User: The target is a GNAT family N-acetyltransferase from Actinomycetes.

Target sequence: MTNGDQNNDGHGSTVVDAPDHNRYEIHVDGQRAGFAAYIDADNQRIFHHTVVDDQYSGRGLAGELVTAALSRTRDAGKRIVPVCSYVAKFVEKHHEFDDVVDPVTPAALEIAGAENK

Starting nanobody: EVQLVESGGGVVQPGGSLRLSCAASGFTLSSYQMYWYRQAAGIERELIAAISSAGRIVYVDSVKGRFTISRDNSENTMYLQMNSLRAEDTGLYYCARLLSPGNYGAGGYKLDLSWGQGTLVTVSS

Structure prediction before any mutation:
């Protein structure tokens, strides 16, 4: 527990890869505060759902989560398909990922919809 | 008013080439995700190529290596260079614009698109 109560500029938050759940998670004080869910298809990572729990809203956690998720997706050699509205708006404003963001296609929507029960 | 006007279609022999144009008015073409679709007789319109506002391009497998999407921002025009044409490429070719980024329309399963009128491509021997 060396850093659980620590007040730091990063809000005590950590972005965790959860590939068994096909998502990136953001944790605050050891609790999951949100996640960015994806589906991999070919060399594309299709981001279809982004959630930050209401009790953590307004703290910049979604931006931190998506920044880390997209950076790690690029580092893994995959392209980004921003189906979810948060990631779509994020990449419109933050151009550092432009070289790996692919257009959203009907195929990507169909894949994302099939996972959305 | 948003308008998309396709041109450059025609009749060509197999193995030939055509260059299609999509002239945009009422909006800045490079600010939007843009698409080329085609429609053969008896089937629904199908995507062939897309270009994001940042210039990232994808093609469907059946046209990779033969078709090239591009755009000229000074002319507000998108192009489709089609080489090594085959009979199966025959159809009505449409350009389309995504209505807004990150928003894929009512129902959440299909892209919400604004369409041109189409230009006919016929590949026949």

Expert: Every structure and outcome here is predicted, and none is measured.

User: Binder Leu111, in CDR3, rests against target Val104, Thr105, Pro106 and Leu109. Is Leu111 to Ile a gain or a loss for binding?

Expert: A predicted loss. The variant cannot be placed reliably on the target; perhaps branching near the backbone fits this patch poorly.

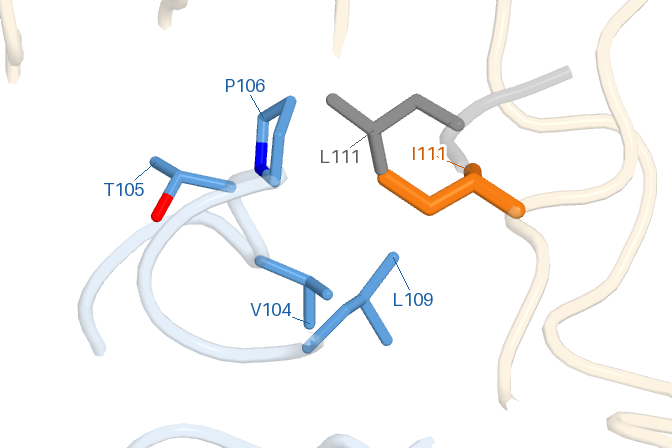
Leu111 to Ile, old side chain gray and new orange, with target Val104, Thr105, Pro106 and Leu109 in blue. Each close-up shows one of several predicted models, with close polar atoms joined by dashes; the text counts only contacts that most of the models share.

User: Binder Tyr104, in CDR3, touches target Val83 and Leu109. Say what Tyr104 to Leu does to the interaction.

Expert: Nothing notable; the modelled interaction holds. Leucine keeps only the Val83 contact, while binder Arg56 picks up target Arg79. The ring seems dispensable, but the starting design remains the running best.

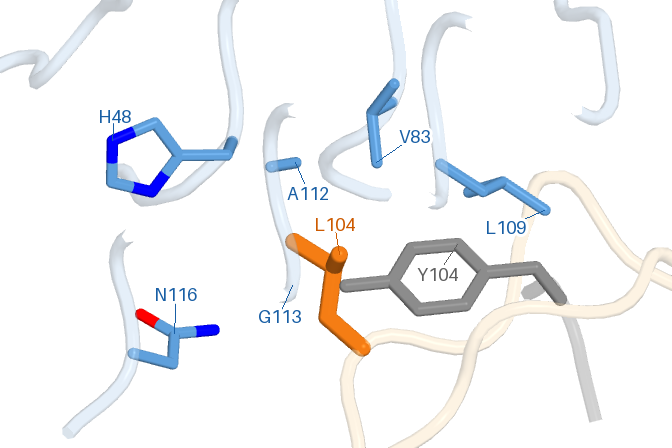
Tyr104 to Leu, overlaid in the new pose, near target Val83 and Leu109.

User: Binder Ser53, in CDR2, has no consistent target contact. Up, down, or flat: binding after Ser53 to Arg?

Expert: Sharply up, as predicted binding goes. Arginine reaches target Glu92, and binder Arg56 adds target Arg79 and Asp99. A long, positive side chain probably suits this acidic neighborhood. This becomes the running best.

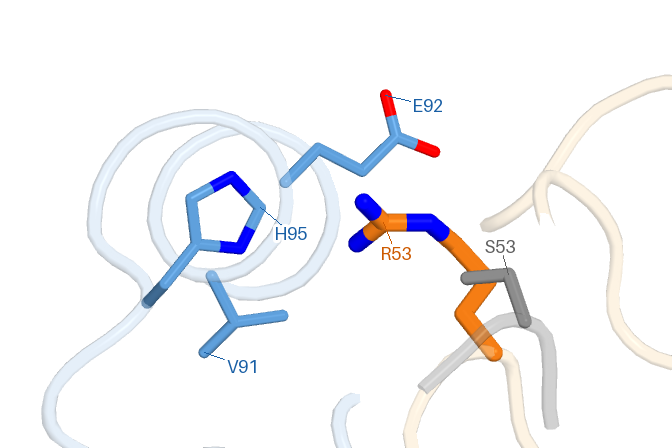
Ser53 to Arg, with target Val91, Glu92 and His95.

User: Neighboring binder Ser52 lies against target Pro103. Does binding survive Ser52 to Tyr intact?

Expert: No, it is predicted to weaken greatly. No dependable binding arrangement emerges, possibly because the rigid ring lacks room beside the proline.

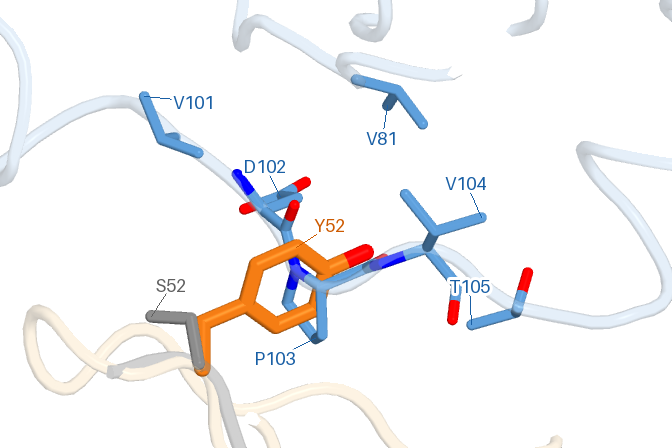
Ser52 to Tyr, overlaid on the earlier pose, near target Asp102, Pro103 and Val104.

User: Binder Ala50, in CDR2, also touches target Pro103. I only have budget for variants that improve binding. Does Ala50 to Lys qualify?

Expert: It doesn't; computed binding falls steeply. The binder's placement becomes uncertain. Lysine likely forces length and charge into a snug, nonpolar contact.

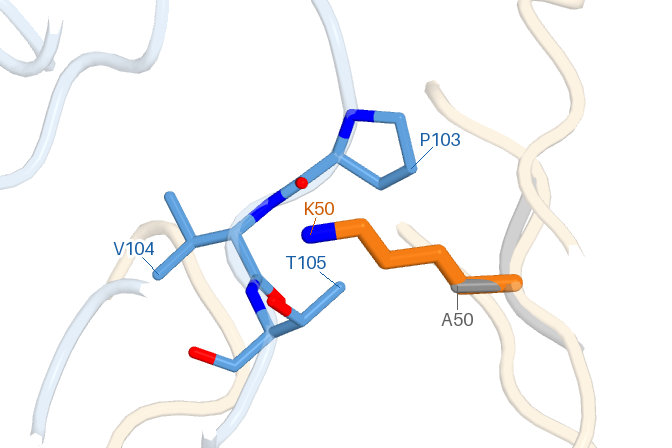
Ala50 to Lys, overlaid on the earlier pose, with target Pro103, Val104 and Thr105.

User: Binder Pro101, in CDR3, contacts target Glu92. Is Pro101 to Ile a gain or a loss, in your view?

Expert: A predicted gain, and it joins Arg53 in the running best. Isoleucine meets target Val104, and binder Tyr109 gains a hydrogen bond to the backbone of target His48. Binder Val58 loses target Asp102, and binder Tyr104 loses target Val83 and Leu109. Replacing proline may let the loop settle against nonpolar surface.

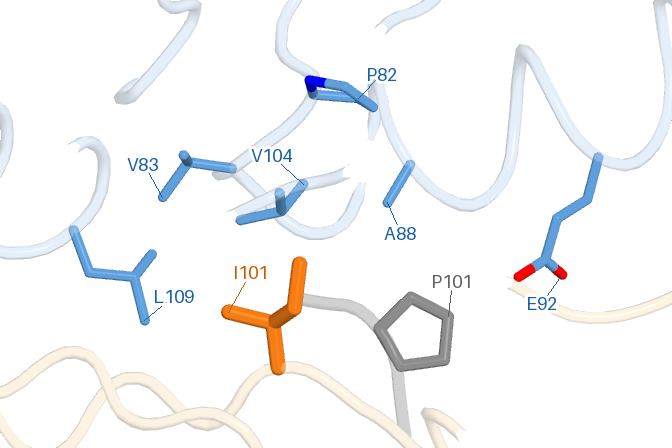
Pro101 to Ile, with target Val83, Glu92, Val104 and Leu109.

User: Binder Gln33, in CDR1, touches target Pro103 and hydrogen-bonds to the backbone of target Val104. Binder Leu111 contacts target Val104, Pro106 and Leu109. What do Gln33 to Glu and Leu111 to Trp together do to the interaction?

Expert: They loosen the modelled interaction considerably. Glutamate keeps the same contacts and tryptophan adds target Thr105, but binder Arg56 loses target Val100 and binder Val58 loses target Thr105. Buried charge or excess bulk could be responsible; the pair cannot separate them.

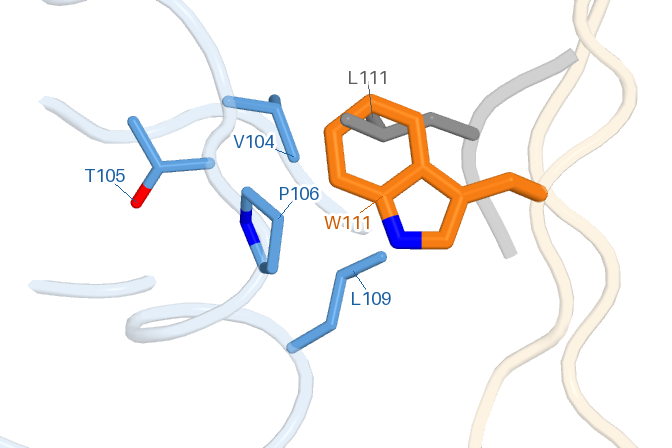
Leu111 to Trp, with target Val104, Thr105, Pro106 and Leu109.

User: Binder Tyr109, in CDR3, lies across target Val83, Leu109, Ala112 and Gly113, and hydrogen-bonds to target Asn116 and the His48 backbone. Up, down, or flat after Tyr109 to Asp?

Expert: Predicted binding is down. Aspartate keeps no lasting target contact, and is probably too short and too charged for this largely nonpolar surface.

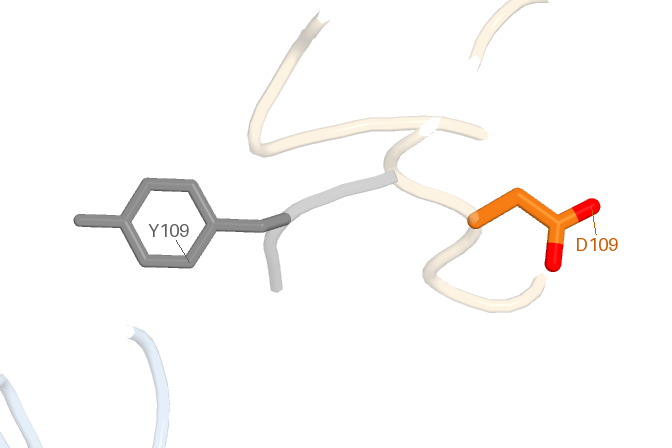
Tyr109 to Asp, overlaid in the new pose, with no target residue near enough to draw.

User: Back to binder Ser52, against target Pro103. Does binding survive Ser52 to Val intact?

Expert: No, it is expected to weaken. Valine still touches the proline and binder Arg53 gains target His95, but binder Arg56 and Val58 lose target Val100 and Thr105, respectively. The branched side chain may nudge CDR2 out of position.

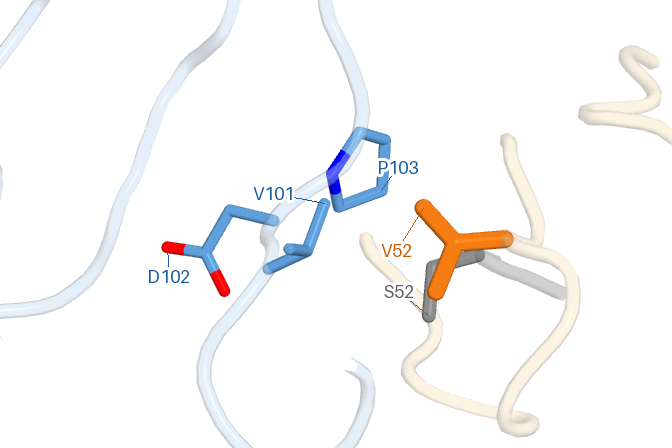
Ser52 to Val, with target Val101, Asp102 and Pro103.

User: Binder Ala50 still sits on target Pro103. Does Ala50 to Met qualify for my budget?

Expert: It doesn't; predicted binding drops sharply, and the complex has no trustworthy geometry. Methionine is uncharged, so size is the likely problem it shares with lysine.

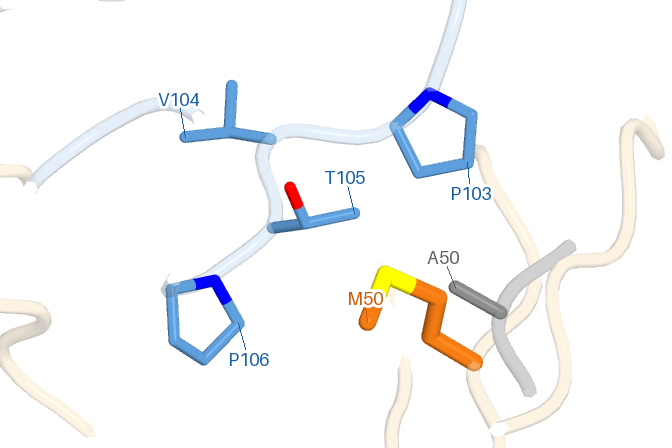
Ala50 to Met, with target Pro103, Val104, Thr105 and Pro106.

User: Take binder Ala50, on target Pro103, together with binder Leu111, on target Val104, Pro106 and Leu109. Is Ala50 to Val plus Leu111 to Gln a gain or a loss?

Expert: A large predicted loss, with no convincing placement. Valine may crowd the proline, and glutamine may be too polar for its patch, but neither can be blamed individually.

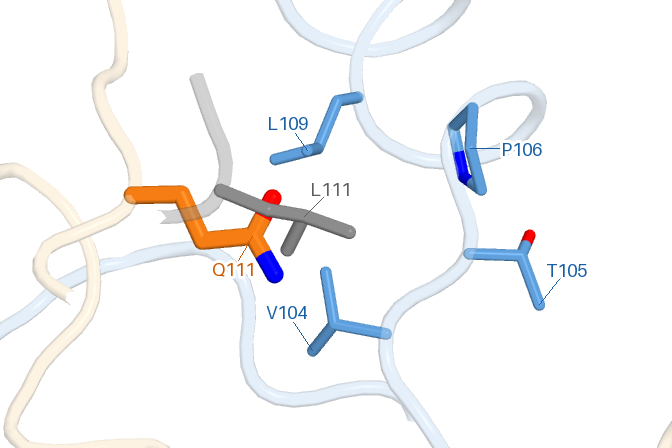
Leu111 to Gln, with target Val104, Thr105, Pro106 and Leu109.

User: Binder Ile51, in CDR2, only grazes target Pro103. Say what Ile51 to Asp does to the interaction.

Expert: It loosens the computed interaction. Aspartate grazes the same proline, so the contacts offer no explanation. This position usually faces a nanobody's core, where a charge could unsettle the fold.

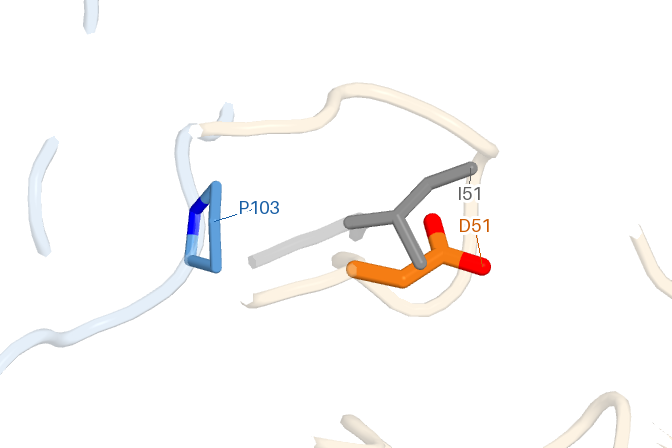
Ile51 to Asp, with target Pro103.

User: Binder Arg56, in CDR2, touches target Asp99, Val100 and the similarly charged Arg79, hydrogen-bonds to the Asp99 backbone, and forms a salt bridge with target Asp102. Binder Tyr109 covers target Val83, Leu109, Ala112 and Gly113, with hydrogen bonds to His48 and Asn116. Up, down, or flat after Arg56 to Asn plus Tyr109 to Phe?

Expert: Up, in the prediction, and both enter the running best. Asparagine hydrogen-bonds to the backbones of target Asp98 and Val101. Phenylalanine gives up tyrosine's hydrogen bonds but keeps its packing and touches target Asn116. Binder Arg53 gains contact with target Glu92, binder Ile101 reaches target Leu109, and the backbone of binder Gly105 hydrogen-bonds to target Asn116. Less charge repulsion and a better-seated CDR3 may both help, though neither substitution is isolated.

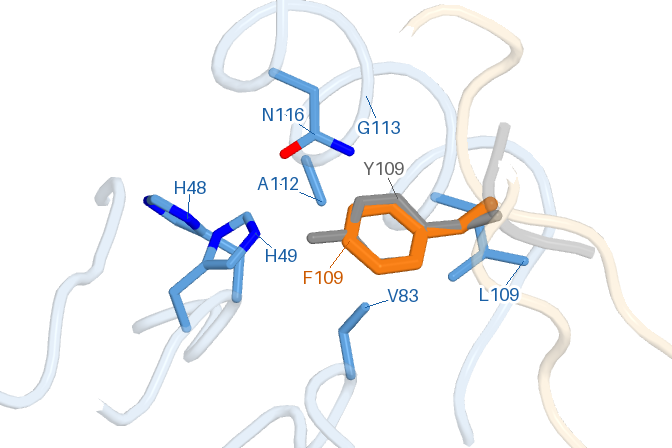
Tyr109 to Phe, with target His48, Val83, Leu109, Ala112, Gly113 and Asn116.

User: Binder Ser52 touches target Pro103, while binder Gly108, in CDR3, just brushes target Gly113 and Asn116. Does binding survive Ser52 to Gln plus Gly108 to Thr intact?

Expert: Yes, predicted binding is about the same, so the running best stands. Glutamine spans target Val101, Asp102 and Pro103; threonine finds no regular partner. Binder Asn56 adds packing against target Val101, but binder Gln33 loses target Pro103, binder Val58 loses target Thr105, and binder Gly105 loses its hydrogen bond. Gains and losses may cancel.

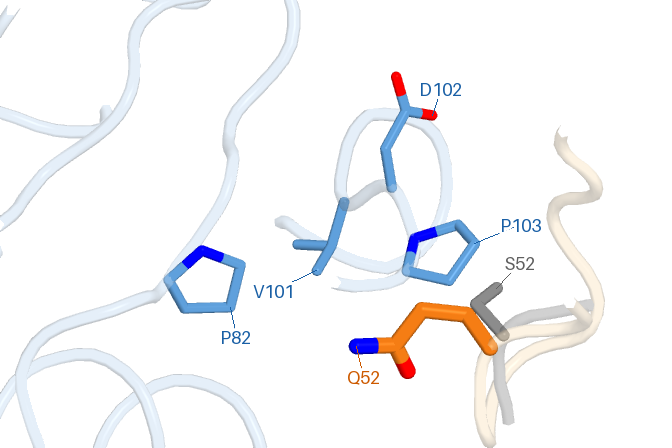
Ser52 to Gln, with target Pro82, Val101, Asp102 and Pro103.

User: Binder Gly102, in CDR3, makes no sustained target contact. Does Gly102 to Ile qualify as an improvement?

Expert: It doesn't; computed binding is flat, and glycine stays. Isoleucine also finds no stable contact, suggesting this position lies outside the interface.

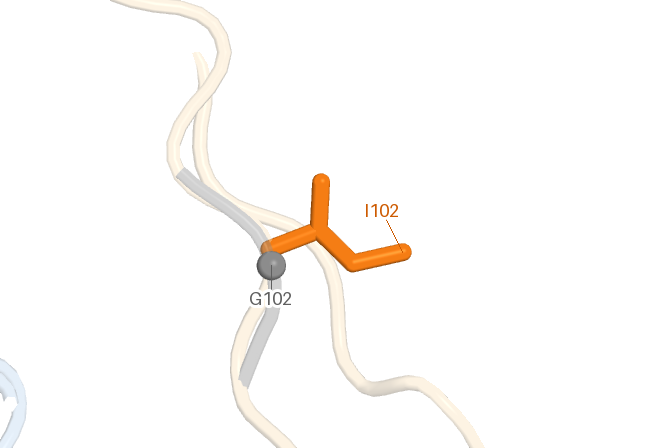
Gly102 to Ile, with no target residue near enough to draw.

User: Which design ranks highest overall?

Expert: The one carrying Ser53 to Arg, Arg56 to Asn, Pro101 to Ile and Tyr109 to Phe. It is predicted to bind far better than the start, with a confidently modelled interface. Positions are numbered sequentially along each chain, not by an antibody scheme.

Final nanobody: EVQLVESGGGVVQPGGSLRLSCAASGFTLSSYQMYWYRQAAGIERELIAAISRAGNIVYVDSVKGRFTISRDNSENTMYLQMNSLRAEDTGLYYCARLLSIGNYGAGGFKLDLSWGQGTLVTVSS

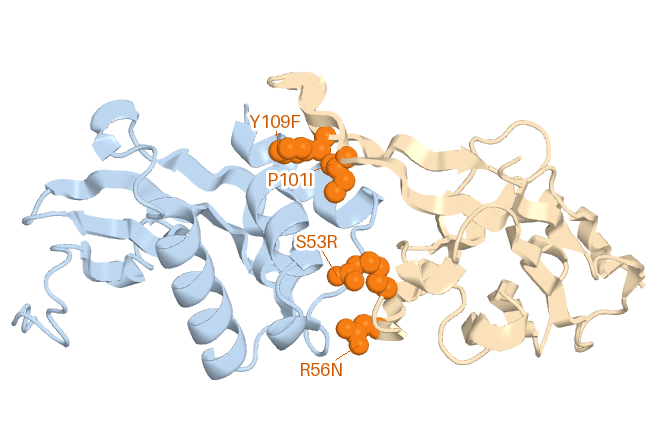
The final complex, target pale blue and binder pale orange, with side chains that differ from the start as orange spheres.

User: What does this target want from a binder?

Expert: The predictions favor a close fit around the target loop from Pro103 to Pro106. Binder Gln33 and Tyr35 hydrogen-bond to its backbone, while binder Leu47, Ala50, Ser52, Val58 and Leu111 pack around it. On the binder, they favor tiny alanine at 50 over lysine or methionine, and leucine at 111 over even isoleucine. At 52, serine beats tyrosine and valine, although flexible glutamine is tolerated in a paired variant.

Near target Glu92 and Asp98, they favor long, positive arginine at binder 53, the largest single gain. Neutral asparagine at binder 56 offers hydrogen bonds to the target backbone, though its support comes only alongside binder Phe109.

Over target Val83 and Leu109, they favor nonpolar isoleucine at binder 101 and an aromatic ring at binder 109, while binder 102 and 104 appear more forgiving. They argue against aspartate at binder 109, and also at binder 51, however little that position touches the target.